Engineer: The site on this target, an antitoxin SocA-like Panacea domain-containing protein from Fusobacterium nucleatum, is a helical surface where hydrophobic side chains lie among acids, bases and amides. How does a binder cover the greasy parts while satisfying their polar neighbors? Ours is a 77-residue minibinder.

Target sequence: MIYNIFKRSVKNMEKILNVAEYIFKEYYRISGEYIDEMKLQKLLYFSQRESLAILNKPMFSENFEGWKYGPVSREVRTYFTPKDGITTNTEDIKSENKYIINNIILEYGSLAS

Starting binder: MDEEEVRRLLAEFRERVEQFDDGEAEAQRVARAFQRLIERRSRSGDFEALIRELRRQIRVMDLYFEAEGISPRRRRR

Backbone model:
């Protein structure tokens, strides 16, 4: 039953690389500074938690791995570069997810890692 | 006082939530979800935390309107 209720929202889930690229660009637009990978991974994690809290659904389906410096997506690590962001093709994300991510950037983005 | 500031900020937040265009229903739905969470937390009486949260939410909506090229409330900024 729950799976059927989320059927459309699961089909519209974001790819984590698209979310990561949005965070990279929007963080620069808001702060004037390039985000580093550790902070990017942290904001990705917080964005997923906020989506679950606010919308009762995940923003993306990809999992984080436990790592000694916190949760890490290997895919994001593979494609992320300083100053250029995600180095493979990405697509725009849905407006509801932009709203959530902007909230996360403003709350946590000025903090060191 | 802090309680009056919370009331004032909450009114400003509510007003902005209602000013999303029809084509932006998804973003408005998220804004309403944040509104419900703030109103639930207001029962705690921690007015300093509420003021910080409300100011952040107002800024999030204003940044969203700027990014979309929307200036729906020219009388208020």
């Amino acid at each position: 039953m729950i799976y059927n209720i989320f059927k459309r929202s699961v089909k519209n889930m974001e790819k984590i690389l698209n979310v990561a690229e949005y965070i990279f660009k929007e963080y620069y637009r808001i702060s004037g500074e390039y985000i580093d990978e550790m902070k990017l991974q942290k904001l990705l994690y917080f964005s997923q938690r906020e989506s679950l809290a606010i919308l009762n659904k995940p923003m993306f389906s990809e999992n984080f791995e436990g790592w000694k410096y916190g949760p890490v997506s290997r895919e994001v690590r593979t494609y992320f570069t300083p100053k250029d962001g995600i180095t493979t093709n990405t697509e725009d994300i849905k407006s509801e997810n932009k709203y959530i991510i902007n909230n996360i950037i403003l709350e946590y983005g000025s903090l060191a890692s | 006082m802090d309680e009056e500031e919370v009331r004032r900020l909450l009114a400003e937040f509510r007003e902005r939530v209602e000013q999303f265009d029809d084509g932006e229903a998804e973003a408005q739905r998220v804004a309403r979800a944040f509104q419900r969470l703030i109103e639930r937390r207001s029962r705690s009486g921690d007015f300093e935390a509420l003021i910080r949260e409300l100011r952040r939410q107002i800024r999030v909506m204003d940044l969203y309107f700027e990014a979309e090229g929307i200036s729906p409330r020219r009388r208020r900024r």

Analyst: All structures here are computed models, and every binding outcome is a prediction drawn from them. Initially, the binder's second and third helices flank the target's Tyr99. The second also reaches target Ile54 and Glu96, and the third reaches Asn103 and Leu106. Each design is built on the running best and compared with it.

Engineer: Take Val30Tyr + Ala67Leu. Binder Val30 rests against target Leu55, Glu96 and Tyr99, while Ala67 grazes target Arg29.

Analyst: The pair is predicted to be deleterious. No reliable binding pose emerges, so new contacts are unknown. Tyrosine may be too large for valine's space, though the leucine could also contribute.

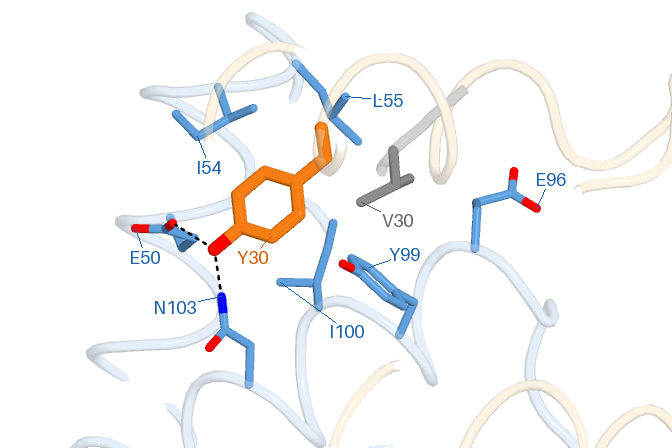
Val30Tyr near target Leu55, Glu96 and Tyr99, with the old side chain gray, the new one orange and target residues blue. These views use one predicted model apiece and draw its polar contacts as dashes; a bond that most other predictions lack is treated as absent in the text.

Engineer: What about Ala27Arg + Ala33Ile + Phe34Thr? The alanines meet target Ser95 and, faintly, Ile54, respectively. Phe34 lies against target Glu50, Ile54, Tyr99 and Asn103.

Analyst: This design is predicted to be deleterious, and its placement is uncertain. Threonine would cover much less than the aromatic ring does, a plausible cost but not an isolated one.

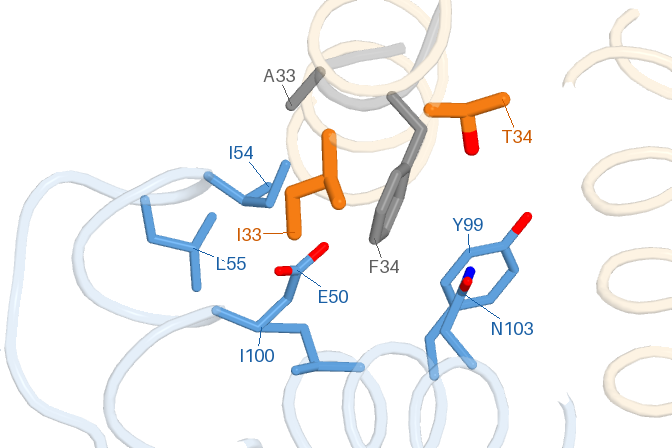
Phe34Thr and Ala33Ile overlaid on the earlier pose, near target Glu50, Ile54 and Tyr99.

Engineer: In Ala31Ile + Met61Tyr, both original residues touch the target's Tyr99.

Analyst: Together they are predicted to be deleterious. The model finds no convincing arrangement; perhaps added bulk on both helices crowds that ring.

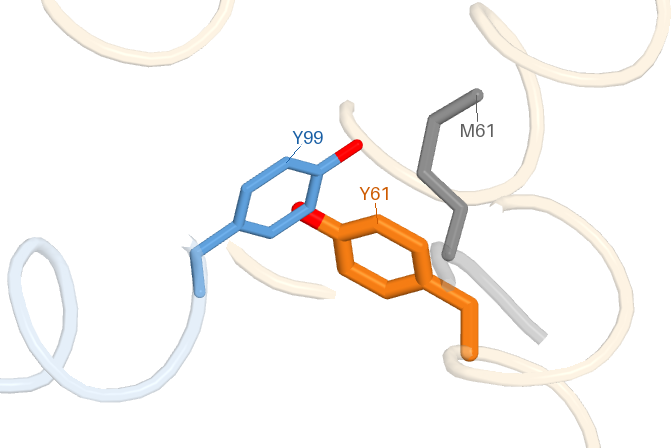
Met61Tyr overlaid on the earlier pose, beside target Tyr99.

Engineer: And Arg29Lys + Val30Trp? Binder Arg29 forms a salt bridge with target Glu96, which Val30 contacts along with Leu55 and Tyr99.

Analyst: The predicted effect is deleterious, with no dependable pose. Lysine keeps the positive charge, so the much larger tryptophan seems the likelier cause.

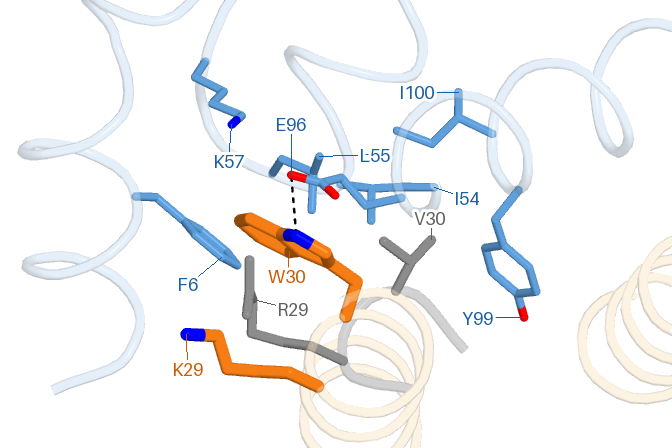
Val30Trp and Arg29Lys near target Leu55, Glu96 and Tyr99.

Engineer: Consider Phe20Ile + Val30Leu + Arg59Tyr. Phe20, in a binder loop, leans on target Tyr99, as does Val30. Arg59 lies along target Leu106.

Analyst: The combination is predicted to be deleterious. Three contacting residues change at once and the complex is poorly defined, so the cause stays open.

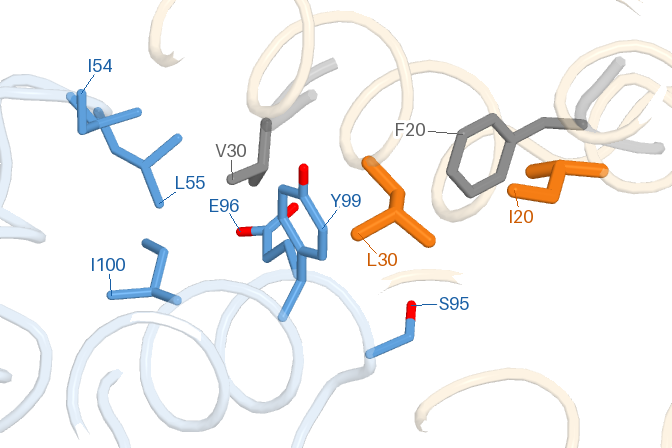
Val30Leu and Phe20Ile near target Leu55, Glu96 and Tyr99.

Engineer: How does Glu26Pro fare? The binder's Glu26 sits close to another acid, the target's Glu96.

Analyst: It is predicted to be beneficial and becomes the running best. Pro26 nestles against Glu96, so a likely repulsion gives way to a packing contact. The position is also near the start of the second helix, where proline's missing backbone hydrogen usually costs little.

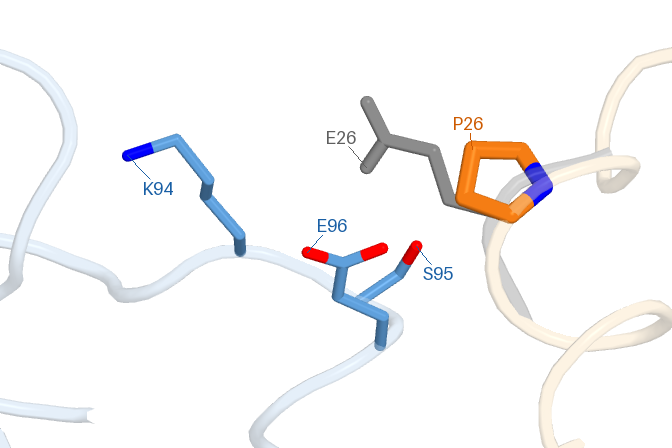
Glu26Pro beside target Lys94, Ser95 and Glu96.

Engineer: With Pro26 in place, take Leu37Ile + Gln57Met + Glu68Asp. Leu37 brushes target Ile54, Gln57 hydrogen-bonds to target Tyr99 and Asn103, and Glu68 forms a salt bridge with target Lys98.

Analyst: This set is predicted to be strongly deleterious, without a credible pose. Methionine cannot replace the amide's hydrogen bonds, and the shorter aspartate may fall short of Lys98. Either could matter.

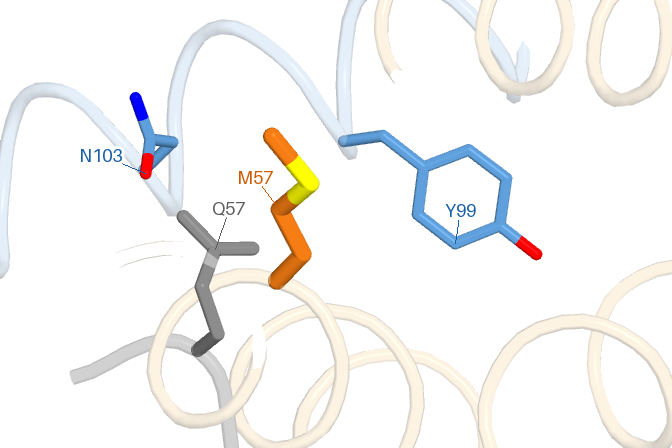
Gln57Met beside target Tyr99 and Asn103.

Engineer: What of Gln57Glu + Ala67Arg? Gln57 has those same hydrogen bonds, and Ala67 lightly meets the target's Glu26 and Arg29.

Analyst: On this running best, the pair is predicted to be markedly deleterious. The binder has no settled position, and the old contacts don't explain why. The result says little about either substitution alone.

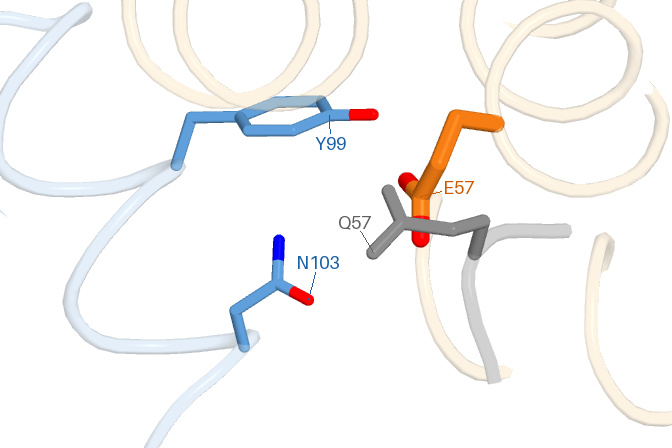
Gln57Glu overlaid on the earlier pose, beside target Tyr99 and Asn103.

Engineer: Then Val30Leu + Arg59Lys. Val30 now contacts target Glu96 and Tyr99, and Arg59 still lies on target Leu106.

Analyst: Conservative as they look, these are predicted to be strongly deleterious, leaving the docking unresolved. Every larger residue tried at binder position 30 accompanies a loss. That suggests a tight space, although another substitution is always present.

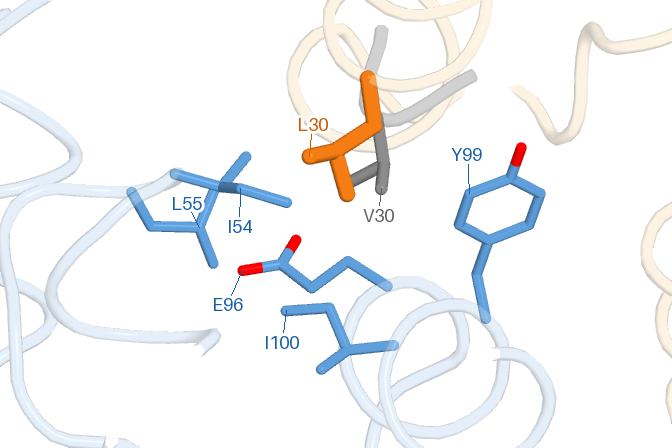
Val30Leu near target Leu55, Glu96 and Tyr99.

Engineer: How about Ala31Tyr + Arg56Thr + Tyr64Trp? Ala31 touches target Tyr99, Arg56 runs along target Leu106 and Glu107, and Tyr64 covers target Ser95 and Tyr99.

Analyst: The prediction is heavily deleterious, and no pose can be trusted. Larger rings might crowd Tyr99, while threonine lacks arginine's reach.

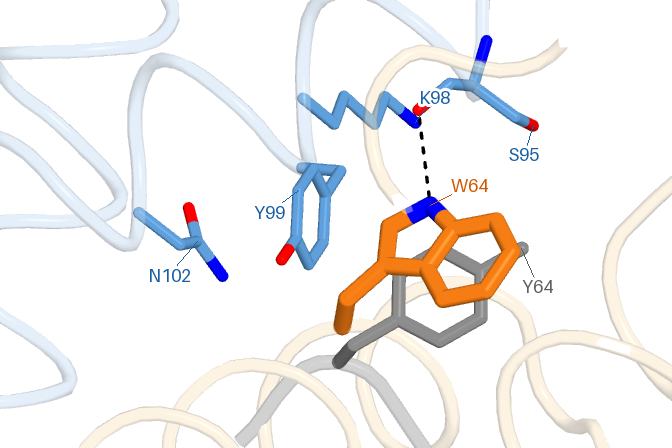
Tyr64Trp near target Ser95, Lys98 and Tyr99.

Engineer: Ala27Asp + Glu68Arg alters charge at both positions. Ala27 skims target Ser95, Glu96 and Tyr99, and Glu68 pairs with target Lys98.

Analyst: That is predicted to be strongly deleterious. There is no reliable geometry to inspect, but each substitution could bring like charges together: aspartate near Glu96, and arginine near Lys98.

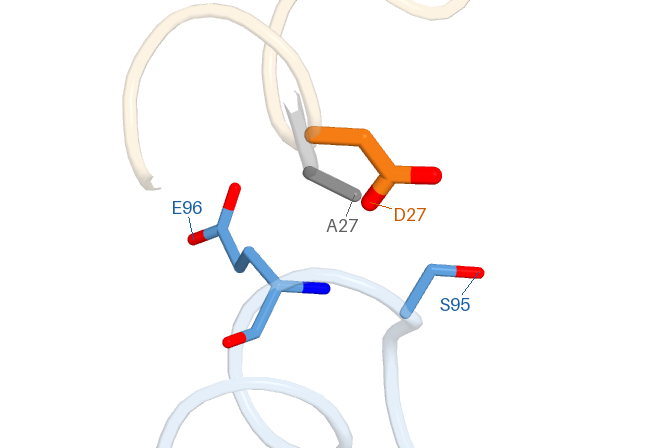
Ala27Asp beside target Ser95 and Glu96.

Engineer: And Leu37Pro + Arg59Gln? Leu37 has only marginal contact with target Ile54, while Arg59 rests on target Leu106.

Analyst: A deleterious effect is predicted, with the binding mode unclear. Proline this far into a helix can distort it, and glutamine may cover Leu106 less well.

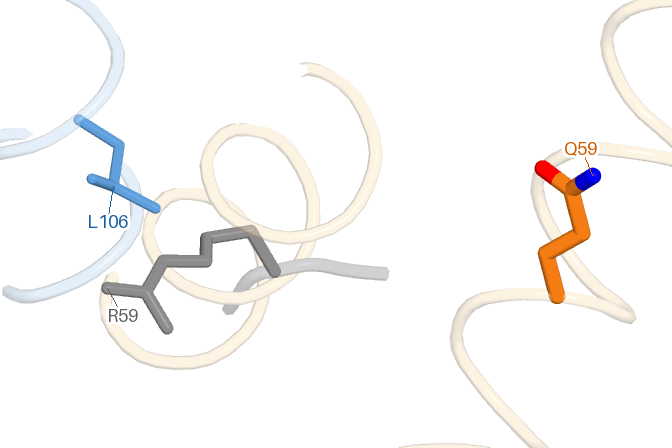
Arg59Gln overlaid on the earlier pose, beside target Leu106.

Engineer: Take Phe34His + Ala67Ile + Glu68Thr. Phe34 sits among target Glu50, Ile54, Tyr99 and Asn103. Ala67 is just within reach of target Glu26 and Arg29, and Glu68 bridges to target Lys98.

Analyst: These are predicted to be deleterious and yield no convincing complex. Histidine offers a smaller, more polar ring, isoleucine cannot pair with nearby charges, and threonine cannot keep the salt bridge. Their shares are inseparable.

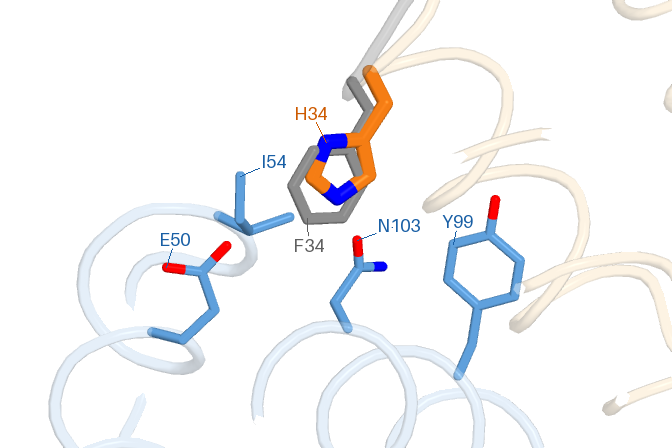
Phe34His among target Glu50, Ile54, Tyr99 and Asn103.

Engineer: What happens with Phe34Tyr + Ala67Arg, starting from those same contacts at binder positions 34 and 67?

Analyst: This pair is predicted to be strongly beneficial, and it joins Pro26 in the running best. Tyr34 keeps the ring's packing and adds a hydrogen bond to target Glu50. Arg67 forms a salt bridge with target Glu26, though it also approaches the positive Arg29 and Lys98 of the target.

Tyrosine plausibly suits a hydrophobic patch with an acid at its edge. Neither substitution is isolated, but the earlier loss with Ala67Arg shows that the arginine does not guarantee a gain.

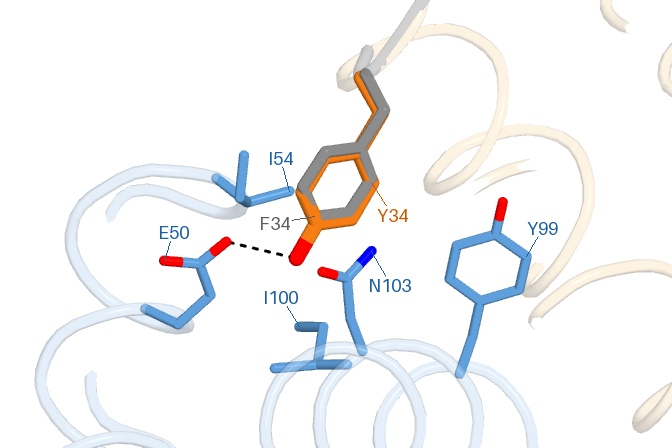
Phe34Tyr among target Glu50, Ile54, Tyr99 and Asn103.

Engineer: From there, consider Ala27Val + Ala33Arg + Gln57Glu. Ala27 only skims target Ser95, Glu96 and Tyr99, Ala33 grazes target Ile54, and Gln57 hydrogen-bonds to target Tyr99 and Asn103.

Analyst: The trio is predicted to be beneficial, and all three carry forward. Val27 sits more fully against Ser95, Glu96 and Tyr99, Arg33 lies on Ile54, and Glu57 keeps the bond to Asn103 but loses the one to Tyr99.

Fuller packing may explain the gain, although no substitution can claim it alone. Glu57 and Arg67, predicted to be deleterious as a pair earlier, now coexist, so their effect appears to depend on the surrounding residues.

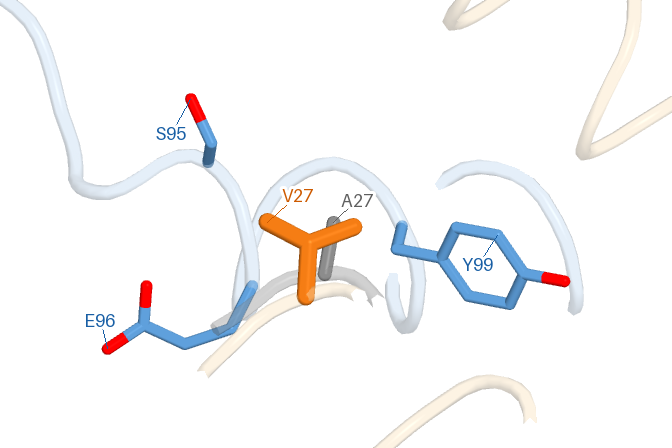
Ala27Val beside target Ser95, Glu96 and Tyr99.

Engineer: What about Tyr34Asn + Leu63Ser + Glu66Trp? Tyr34 has its packing and its bond to target Glu50, Leu63 touches target Ile30, and Glu66 has no lasting target contact.

Analyst: The design is predicted to be severely deleterious, with no well-defined pose. Asparagine and serine both give up hydrophobic surface, probably weakening the hold of both helices. The tryptophan's role is unknown.

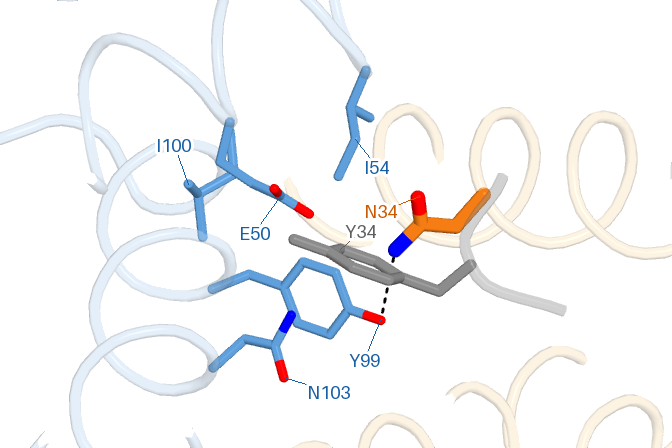
Tyr34Asn among target Glu50, Ile54, Tyr99 and Asn103.

Engineer: And Phe20Tyr alone? At this stage the loop's Phe20 only brushes target Tyr99.

Analyst: It is predicted to be deleterious. Tyr20 makes no persistent target contact. Elsewhere, binder Arg56 gains packing on target Asn103 and Glu57 bonds to target Tyr99, but Val27 loses its packing on target Glu96 and Tyr34 its packing on target Glu50. The added hydroxyl may subtly shift the fit, costing the second helix more than the third gains.

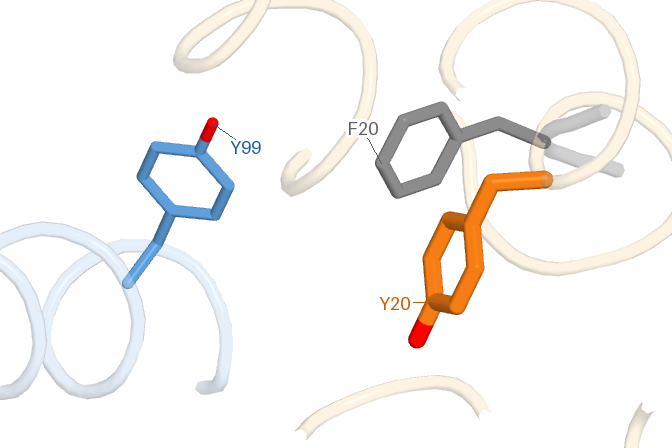
Phe20Tyr beside target Tyr99.

Engineer: How does Asp22Pro do? Asp22 lies in a binder loop, without stable contact with the target.

Analyst: It is predicted to be strongly deleterious, and the binder no longer docks convincingly. Interface contacts don't account for this. Proline might force the loop into a shape that misplaces the following helix.

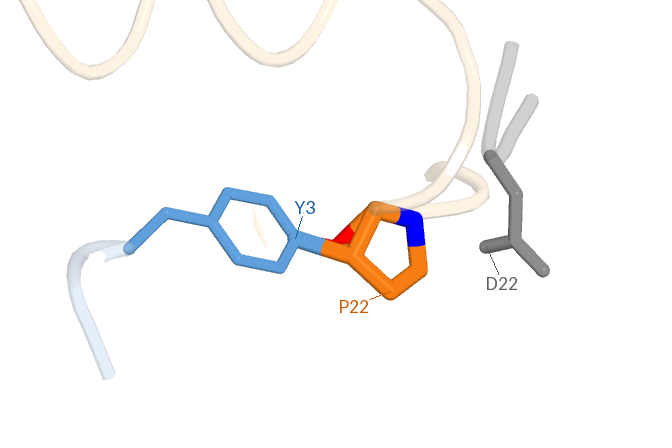
Asp22Pro with target Tyr3.

Engineer: Which design is best overall?

Analyst: The one carrying Glu26Pro + Ala27Val + Ala33Arg + Phe34Tyr + Gln57Glu + Ala67Arg. Together these are predicted to be strongly beneficial relative to the start, and the interface is modeled with confidence.

Final binder: MDEEEVRRLLAEFRERVEQFDDGEAPVQRVARRYQRLIERRSRSGDFEALIRELRREIRVMDLYFEREGISPRRRRR

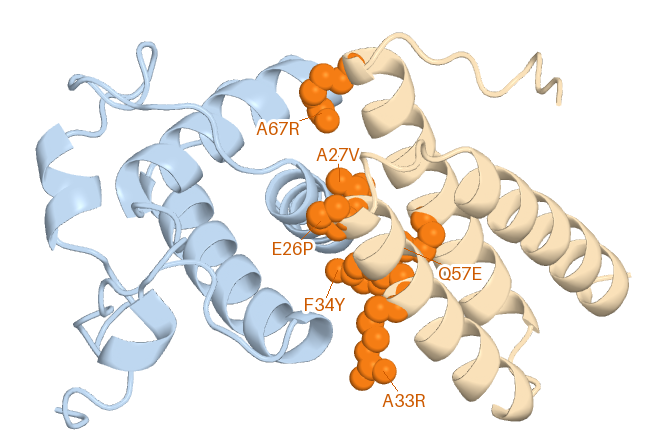
The whole final complex, with the target pale blue, the binder pale orange and side chains that differ from the start as orange spheres.

Engineer: So what does this target want from a binder?

Analyst: The predictions favor a close fit around target Tyr99, supplied by binder Val27, Val30, Ala31, Tyr34, Val60 and Met61. Position 34 suits a large aromatic ring whose hydroxyl can reach target Glu50. Positions 30 and 31 appear to need small nonpolar side chains, and 26 and 27 compact, uncharged ones near target Glu96.

Around that center, the favored design lays Arg33 on target Ile54, Arg56 and Arg59 on target Leu106, and Leu63 on target Ile30. Glu57 supplies a hydrogen-bond partner for target Asn103, while Arg67 pairs with target Glu26 and hydrogen-bonds to target Tyr22.

The predictions argue against extra bulk at binder positions 30 and 31, smaller polar residues at 34, acids facing target Glu96, and either tyrosine at 20 or proline at 22 in the loop. Most of these preferences are inferred from combined substitutions; only proline at 26 and the two loop substitutions are assessed alone.